# Side-chain requirements of a nanobody interface with flagellar protein FliS

The target is the flagellar protein FliS from Lachnospiraceae, or possibly one domain of it: MSMVENQEKTMASNDRQDKLLMETCIKHLIQYAATIKISRGAQGDESIGRLRKIIGEMEAYWNLSDRKGRVEQFDKTLRRAVQTGRTNGVSEEQKIAAVNGLYRYASEMISAQGAEAADRIKEVQSVIRELADGWGMDKE

The starting binder is a nanobody (VHH) of 116 residues: EVQLVESGGGLVQPGRSLTLSCAASGFTVEDYIMGWYRQAPGKQRELVAAIIGEWRLRADSVKGRFTISRDNAKNSIYLQMNSLRPEDTALYYCAAQTYSSPYKYWGQGTQVTVSS

Predicted complex (target, then binder):
């Protein structure tokens, strides 16, 4: 029952739920990036760059804000983490939400663009692998 | 109608093993985020292990001892629990979540009691 009709009956309702899922995903990706910055310093910068790029793409695709929102929040959060030496942790449920959001984004790109999304899908898969490694997730 | 039916719980001695099963109907387990949760008396329900896509996540408290697996042919997931401890005593629930919603479908649970 991947299509649960009784939960979401309108385009507006589905769009709101997709945006909420993406907002939640982005929030946890930002916290993960802050963790990398503190724990790895400059050696984490390439991974942080990939996270920042994906967050920007997700924000643009779902039109999450007309204003600079998520990328500005990303930069602000990293600055504060460097200044304080602290970050919020990511709970097990939050890890699921982050990976779920990335899978949802990849699924949307396949559905909307087919083969033209190949490079972006590889990029998303790379980020998921990065999260899995950092969070100690095992590959089946 | 989505349904999840857990089985395999019981009373076991510390250090022993159990395998929990969760049979799903109304959907394909491969298409869902599948997980095992547990709730001890007086405590909040907590994630034990999950399968999301090709990745498995386990709570730190069970890492190295518990393994989640999926059998697509039987439309089921399993929790292999090794080196059981009294603190693993809880009601264990199977959960299923779509990739488009935070909503979870829950089974009724199966009791695991670890005591001498």
């Amino acid at each position: 029952m991947s299509m649960v009709e009784n939960q979401e009956k309108t385009m507006a309702s589905n769009d709101r739920q997709d945006k909420l899922l993406m907002e939640t995903c982005i929030k946890h990706l930002i916290q993960y990036a802050a963790t990398i910055k503190i724990s790895r310093g400059a050696q984490g910068d390439e991974s942080i760059g990939r996270l920042r790029k994906i967050i920007g793409e997700m924000e643009a695709y779902w039109n999450l804000s007309d204003r600079k929102g998520r990328v500005e929040q990303f930069d602000k959060t990293l600055r504060r983490a460097v200044q304080t030496g602290r970050t919020n942790g990511v709970s097990e449920e939050q890890k699921i939400a982050a990976v779920n959001g990335l899978y949802r984004y990849a699924s949307e790109m396949i559905s909307a663009q087919g083969a033209e999304a190949a490079d972006r899908i590889k990029e998303v898969q790379s980020v998921i692998r990065e999260l899995a490694d950092g969070w100690g997730m095992d590959k089946e | 109608e989505v349904q999840l039916v857990e089985s395999g719980g019981g009373l076991v001695q510390p250090g022993r093993s159990l395998t929990l099963s969760c049979a799903a109907s109304g959907f394909t387990v491969e298409d869902y985020i599948m997980g095992w949760y547990r709730q001890a008396p007086g405590k909040q329900r907590e994630l034990v292990a999950a399968i999301i896509g090709e990745w498995r996540l386990r709570a730190d408290s069970v890492k190295g001892r518990f393994t989640i697996s999926r059998d697509n042919a039987k439309n089921s997931i399993y929790l292999q629990m090794n080196s059981l401890r009294p603190e693993d005593t809880a009601l264990y629930y199977c959960a299923a979540q779509t990739y488009s919603s935070p909503y979870k479908y829950w089974g009724q649970g199966t009791q695991v009691t670890v005591s001498s």

The site comprises a helical face of the target, running from Glu92 to Arg104, a neighbouring helix bearing Ile128, Arg129 and Ala132, and the terminal loop from Gly136 to Glu140. The binder's CDR2 reaches all three, while its framework meets the target's Glu92 and Glu93.

Residues are numbered sequentially along each chain, not by an antibody scheme. All structures and binding effects are computed, not measured. Each variant is built on, and compared with, the best design so far, called the reference.

## CDR2 and its neighbours on the helical face

On the matter of glutamate in place of Trp55 and asparagine in place of Tyr99, predicted binding suffers greatly. In the reference, binder Trp55 hydrogen-bonds to target Tyr103 and lies against Ile128, Arg129, Ala132 and the terminal loop, while binder Tyr99 also touches target Tyr103. The variant cannot be placed reliably. A charge probably suits this largely nonpolar pocket poorly, although the two swaps are not separated.

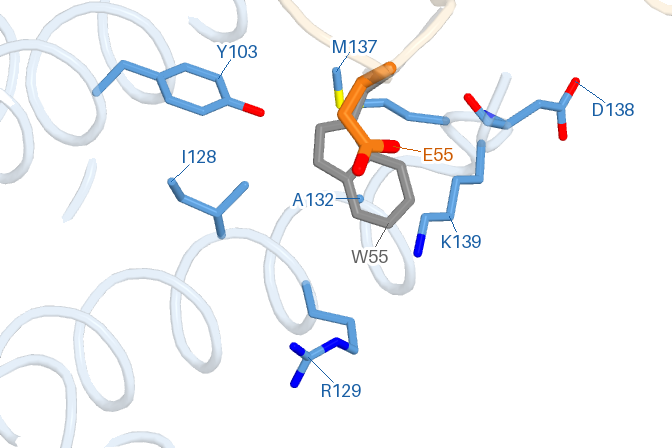
Glutamate (orange) in place of binder Trp55 (gray), overlaid on the reference pose among target residues (blue) including Tyr103, Ile128 and Met137. Only one of the repeated predictions is pictured each time, with dashes for its possible hydrogen bonds; the text counts only contacts that most of the models share.

The variant with alanine in place of Ile52 and asparagine in place of Arg56 is predicted to be strongly detrimental. Binder Ile52 ordinarily covers the target's Ile96, Val99, Asn100 and Tyr103, and binder Arg56 pairs its backbone with that of target Asp138. No dependable pose emerges, and lost hydrophobic bulk is one plausible cause.

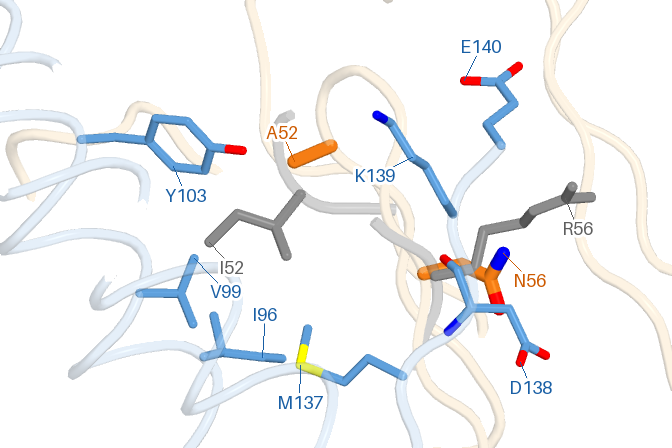
Alanine in place of Ile52 and asparagine in place of Arg56, overlaid on the reference pose near target Ile96, Val99 and Asp138.

For glutamine in place of Tyr32, threonine in place of Ile52 and alanine in place of Gln97, predicted binding is much lower. Of these binder residues, only Ile52 makes substantial contact in the reference. Suspicion therefore falls on a polar threonine facing a hydrophobic patch, but the modelled complex is too uncertain to confirm it.

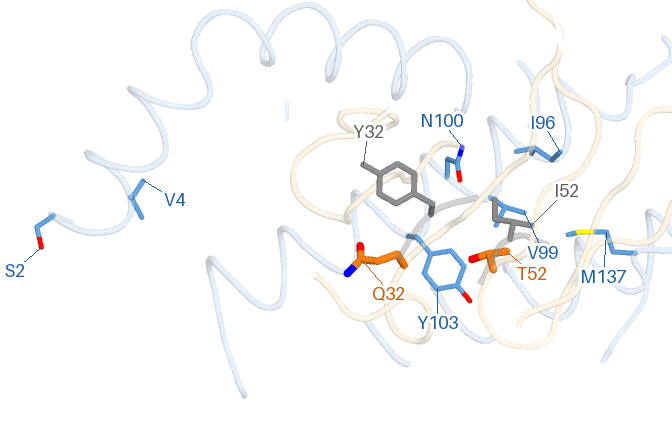
Threonine in place of Ile52 and glutamine in place of Tyr32, with target Ile96, Val99, Asn100 and Tyr103.

## The terminal loop and CDR3

Tryptophan in place of Phe27, together with valine in place of Glu54, is a gain for predicted binding. Binder position 27 has no stable contact before or after. Val54 gives up a salt bridge to target Lys139 but still rests against it and keeps the backbone hydrogen bond to Glu140. Binder Tyr99 also gains a backbone hydrogen bond to target Asn100. The salt bridge thus appears dispensable, although neither swap can be credited alone. Both enter the reference.

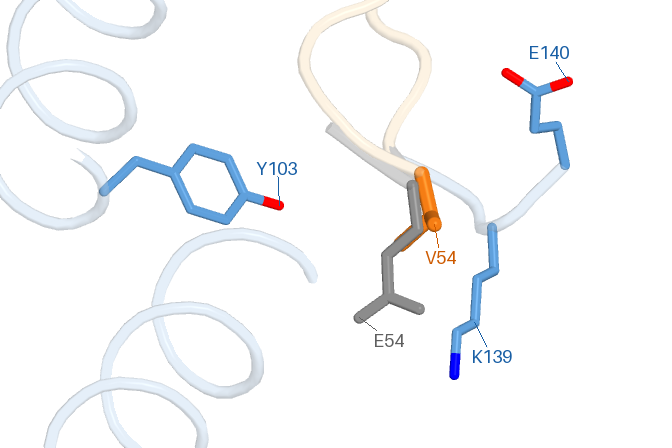
Valine in place of Glu54, with target Tyr103, Lys139 and Glu140.

Predicted binding with serine in place of Ile33 and aspartate in place of Arg56 is severely impaired. In the reference, binder Ile33 touches target Ile96 and Asn100, and binder Arg56 forms a salt bridge with target Asp138. The variant finds no convincing placement. Aspartate may be repelled by the target's Asp138 and Glu140, and serine offers less nonpolar surface to the helix.

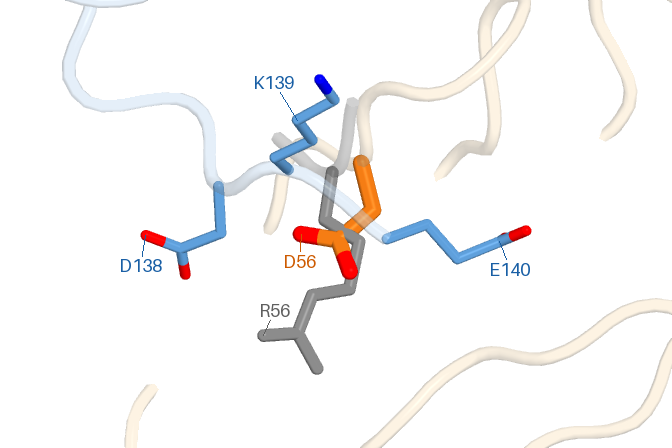
Aspartate in place of Arg56, with target Asp138, Lys139 and Glu140.

Arginine in place of Tyr99 leaves the nanobody a stronger binder in the prediction. Both residues make the same backbone hydrogen bond to target Asn100, so the contacts do not explain the gain. As the only swap, however, arginine takes the credit, and it joins the reference.

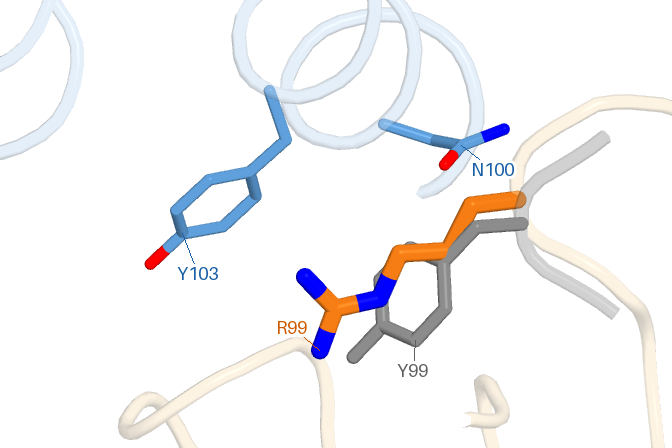
Arginine in place of Tyr99, with target Asn100 and Tyr103.

## The surface around target Ile96 and Asn100

With lysine in place of Leu57, predicted binding suffers badly. The binder's leucine sits between the target's Ile96 and Met137, flanked by Glu92 and Lys95, whereas the lysine variant yields no trustworthy pose. Despite its charged rim, this spot seems to call for a hydrophobic occupant.

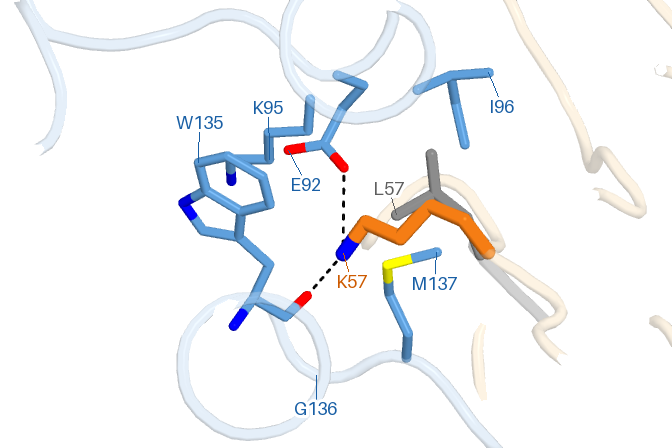
Lysine in place of Leu57, with target Glu92, Lys95, Ile96 and Met137.

The computed verdict on valine in place of Ile33 is that it is inconsequential. The shorter side chain still meets target Asn100 but no longer reaches Ile96, and binder Arg99 loses its backbone hydrogen bond. Neither lost contact appears essential, and the reference keeps isoleucine.

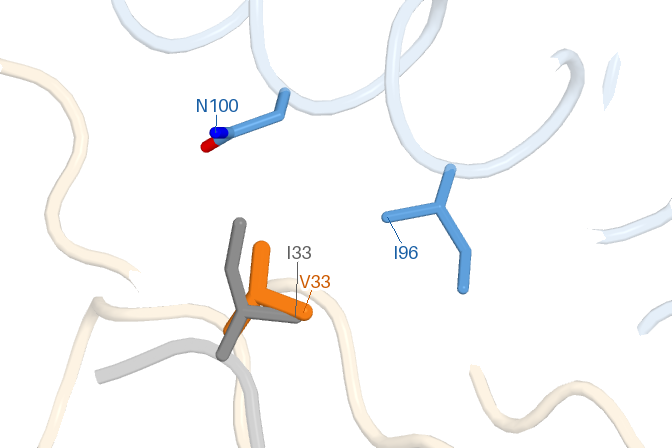
Valine in place of Ile33, with target Ile96 and Asn100.

For valine in place of Ile33, glutamate in place of Val54 and tyrosine in place of Arg99, modelled binding is lower. Binder Val33 only grazes the helix, while Tyr99 lies against target Asn100 and Tyr103. Salt bridges form from binder Glu54 to target Lys139 and from binder Arg56 to target Glu140, yet they do not compensate. Since Val33 alone is neutral, the two reversions are the likelier cause, particularly the removal of Arg99.

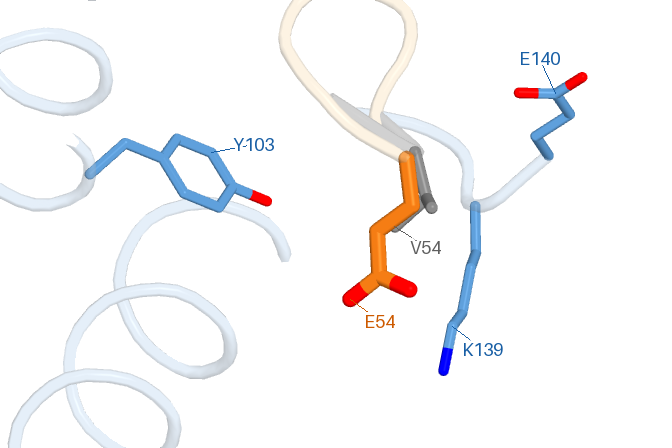
Glutamate in place of Val54, with target Tyr103, Lys139 and Glu140.

The combination of valine in place of Ile33, serine in place of Thr98 and asparagine in place of the binder's Tyr103 is a predicted gain for binding. Ser98 makes a backbone hydrogen bond to target Asn100, which threonine only brushes. Binder Arg99 exchanges its own hydrogen bond for packing against target Asn100, Tyr103 and Arg104. Binder Val33 touches only target Asn100, and binder position 103 has no lasting contact in either form. CDR3 may settle better on the helix, though no single swap is shown to be responsible. All three are carried forward.

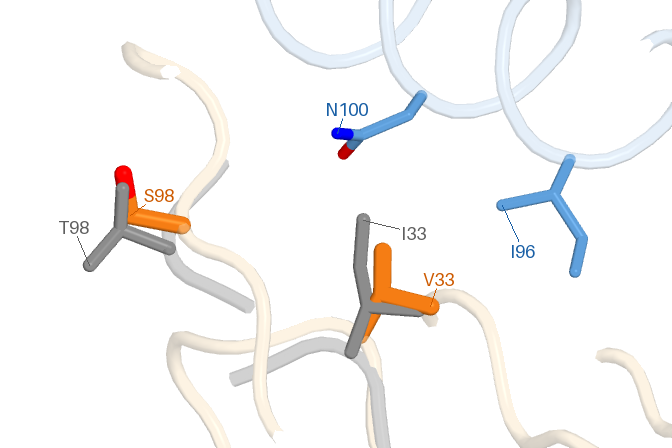
Valine in place of Ile33 and serine in place of Thr98, with target Ile96 and Asn100.

Predicted binding with valine in place of Ile52 is preserved. Valine retains the target's Val99, Asn100 and Tyr103 but loses Ile96, and the hydrogen bond from binder Ser98 disappears. A slightly smaller branched hydrophobe seems sufficient here, though the reference remains unchanged.

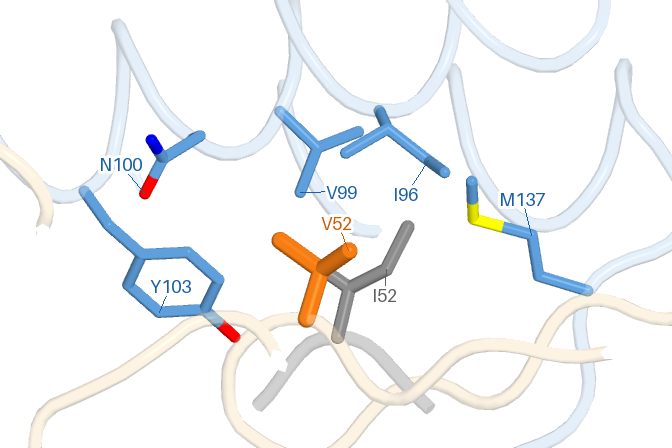
Valine in place of Ile52, with target Ile96, Val99, Asn100 and Tyr103.

Alanine in place of Leu57 leaves the design a far weaker predicted binder. Alanine still touches target Ile96 and Met137 but falls short of Glu92 and Lys95. Binder Ser98 again loses its hydrogen bond, a loss tolerated in the preceding variant. Taken with the lysine result, this suggests that position 57 needs both bulk and nonpolar character.

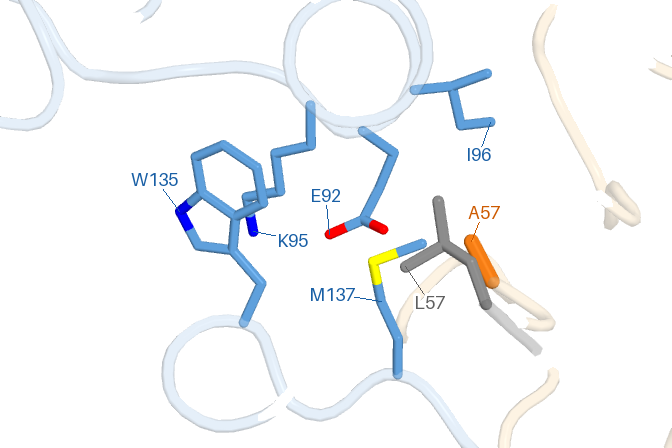
Alanine in place of Leu57, with target Glu92, Lys95, Ile96 and Met137.

## The loops around target Tyr103

On the matter of phenylalanine in place of Trp27, serine in place of Asp31 and tyrosine in place of Arg99, computed binding suffers. Neither CDR1 position holds a steady contact, and tyrosine meets the same target residues as arginine: Asn100, Tyr103 and Arg104. Binder Ile52 slips away from target Ile96. These contacts explain little, but the result agrees with the earlier preference for Arg99.

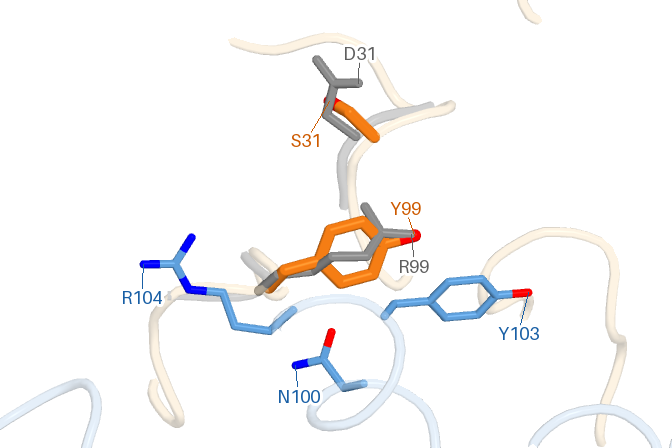
Tyrosine in place of Arg99 and serine in place of Asp31, with target Asn100, Tyr103 and Arg104.

The variant with leucine in place of Trp55, proline in place of Ser98 and glycine in place of Pro102 is computed to be highly detrimental. Leucine keeps the target's Ala132, Met137 and Lys139 but loses Ile128, Arg129, Asp138 and Tyr103, including the hydrogen bond. In CDR3, Pro98 lacks the bond to target Asn100, Gly102 gives up target Leu21 and merely skims Gln17, and binder Arg99 leaves target Tyr103. An underfilled pocket and a reshaped loop may both contribute.

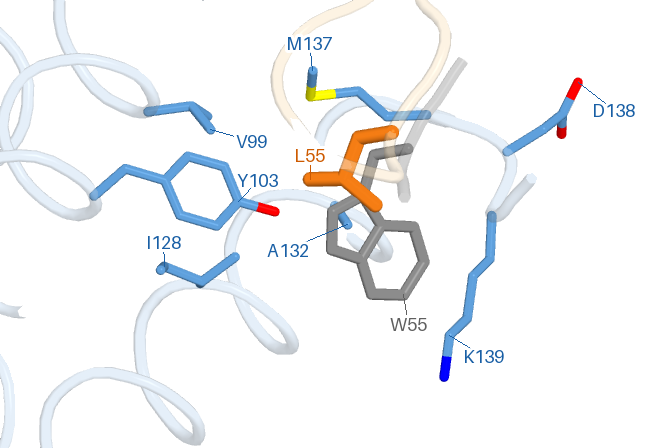
Leucine in place of Trp55, with target Tyr103, Ile128, Ala132 and Met137.

For glutamate in place of Val54, threonine in place of Ser98 and tyrosine in place of Arg99, expected binding is much lower. All three positions keep their contacts, and Glu54 regains the salt bridge to target Lys139. The only loss is between binder Pro102 and target Leu21, which hardly accounts for so large a drop. A nearly unchanged set of contacts can thus accompany a very different prediction.

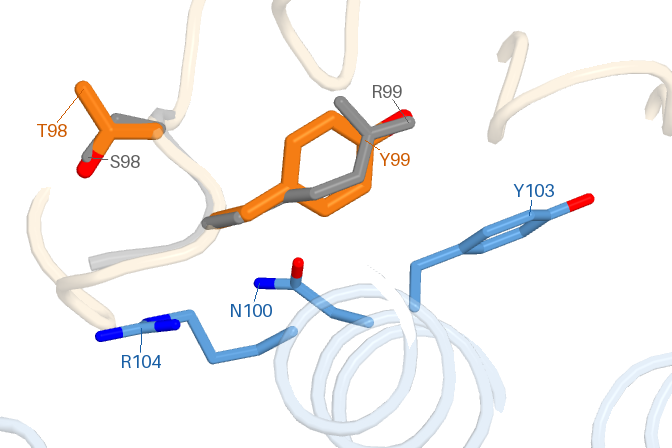
Tyrosine in place of Arg99 and threonine in place of Ser98, with target Asn100, Tyr103 and Arg104.

## CDR2 beside the acidic residues

Histidine in place of Arg56 is predicted to be binding-neutral. The backbone pairing with target Asp138 persists, while the salt bridge to it gives way to a hydrogen bond with Glu140. A full positive charge therefore seems unnecessary at this position. The reference retains arginine.

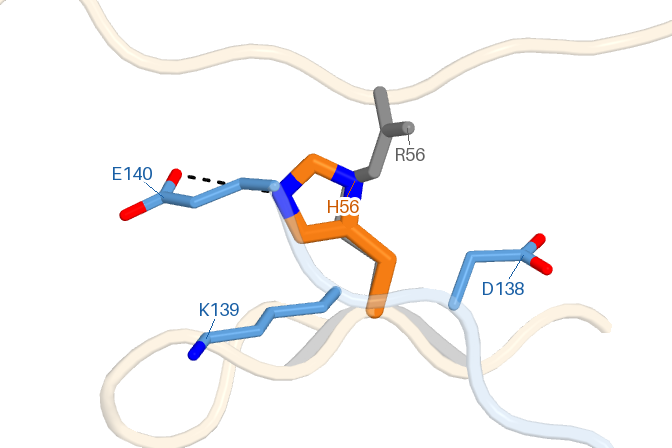
Histidine in place of Arg56, with target Asp138, Lys139 and Glu140.

Modelled binding with histidine in place of Leu57 and arginine in place of Lys104 is impaired. Histidine hydrogen-bonds to target Glu92 and keeps Ile96 and Met137, but loses Lys95. The new arginine preserves the salt bridge to target Glu93, while binder Ser100 gains target Arg104 and binder Pro102 loses target Leu21. The polarity of histidine is the likelier fault, given the other swaps at position 57, although it is not tested alone.

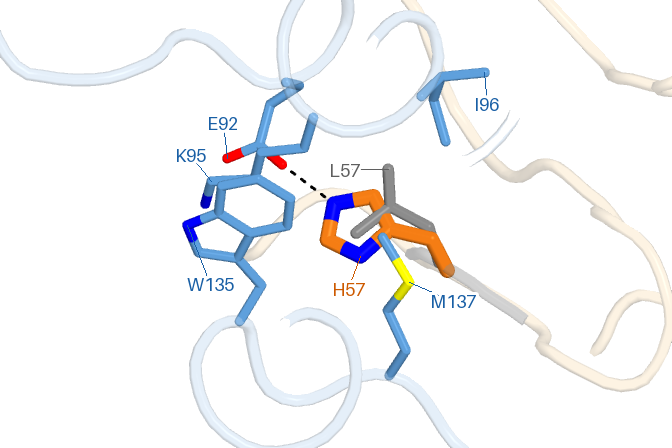
Histidine in place of Leu57, with target Glu92, Lys95, Ile96 and Met137.

Histidine in place of both Gly53 and Val54, with tryptophan in place of Arg56, leaves a much weaker binder in the prediction. His53 gains contact with target Tyr103, His54 loses target Lys139, and Trp56 hydrogen-bonds to target Asp138 instead of forming a salt bridge. The backbone pairing survives, but binder Ile52 and Arg99 lose target Tyr103, and binder Leu57 loses target Ile96. The added bulk may lever CDR2 away from the helix.

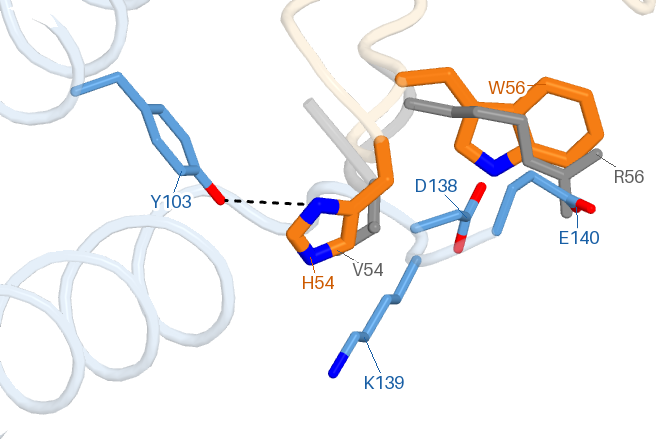
Tryptophan in place of Arg56 and histidine in place of Val54, with target Tyr103, Asp138, Lys139 and Glu140.

## The interface as a whole

The best design carries Trp27, Val33, Val54, Ser98, Arg99 and Asn103: EVQLVESGGGLVQPGRSLTLSCAASGWTVEDYVMGWYRQAPGKQRELVAAIIGVWRLRADSVKGRFTISRDNAKNSIYLQMNSLRPEDTALYYCAAQSRSSPNKYWGQGTQVTVSS

It is predicted to bind far better than the starting nanobody, with moderate confidence in the modelled interface.

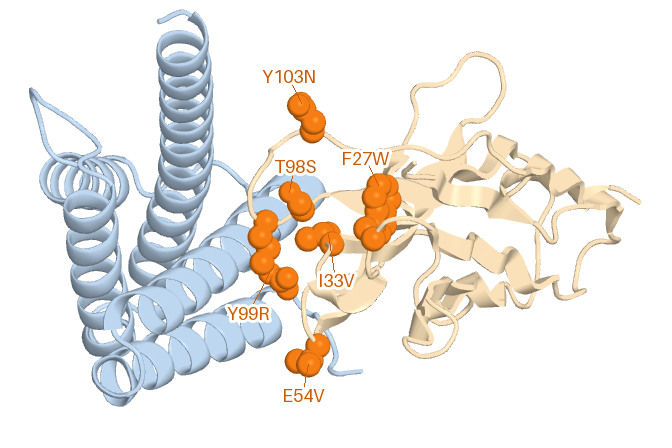
The final complex, with the target in pale blue, the binder in pale orange and the side chains that differ from the start as orange spheres.

The predictions favor an interface carried by the binder's CDR2. It has tryptophan at 55 spanning target Tyr103 and the neighbouring helix, leucine at 57 against target Ile96 and Met137, and isoleucine or valine at 52. Binder positions 54 and 56 pair their backbones with the terminal loop, with valine serving at 54 and either arginine or histidine at 56. In CDR3, arginine is preferred to tyrosine at 99, while Ser98 is supported only in combination with other swaps. Binder position 33 accepts isoleucine or valine, and Tyr37 and Lys104 engage target Glu93.

The predictions disfavor small or charged residues at binder position 57, and probably polar ones too. Less certainly, because these swaps come in groups, they also disfavor replacing Trp55, a very small or polar residue at 52, an acid at 56, and crowding CDR2 with large rings. Extra salt bridges to the terminal loop do not by themselves signal better predicted binding, and keeping the hydrophobic centre filled appears to matter more.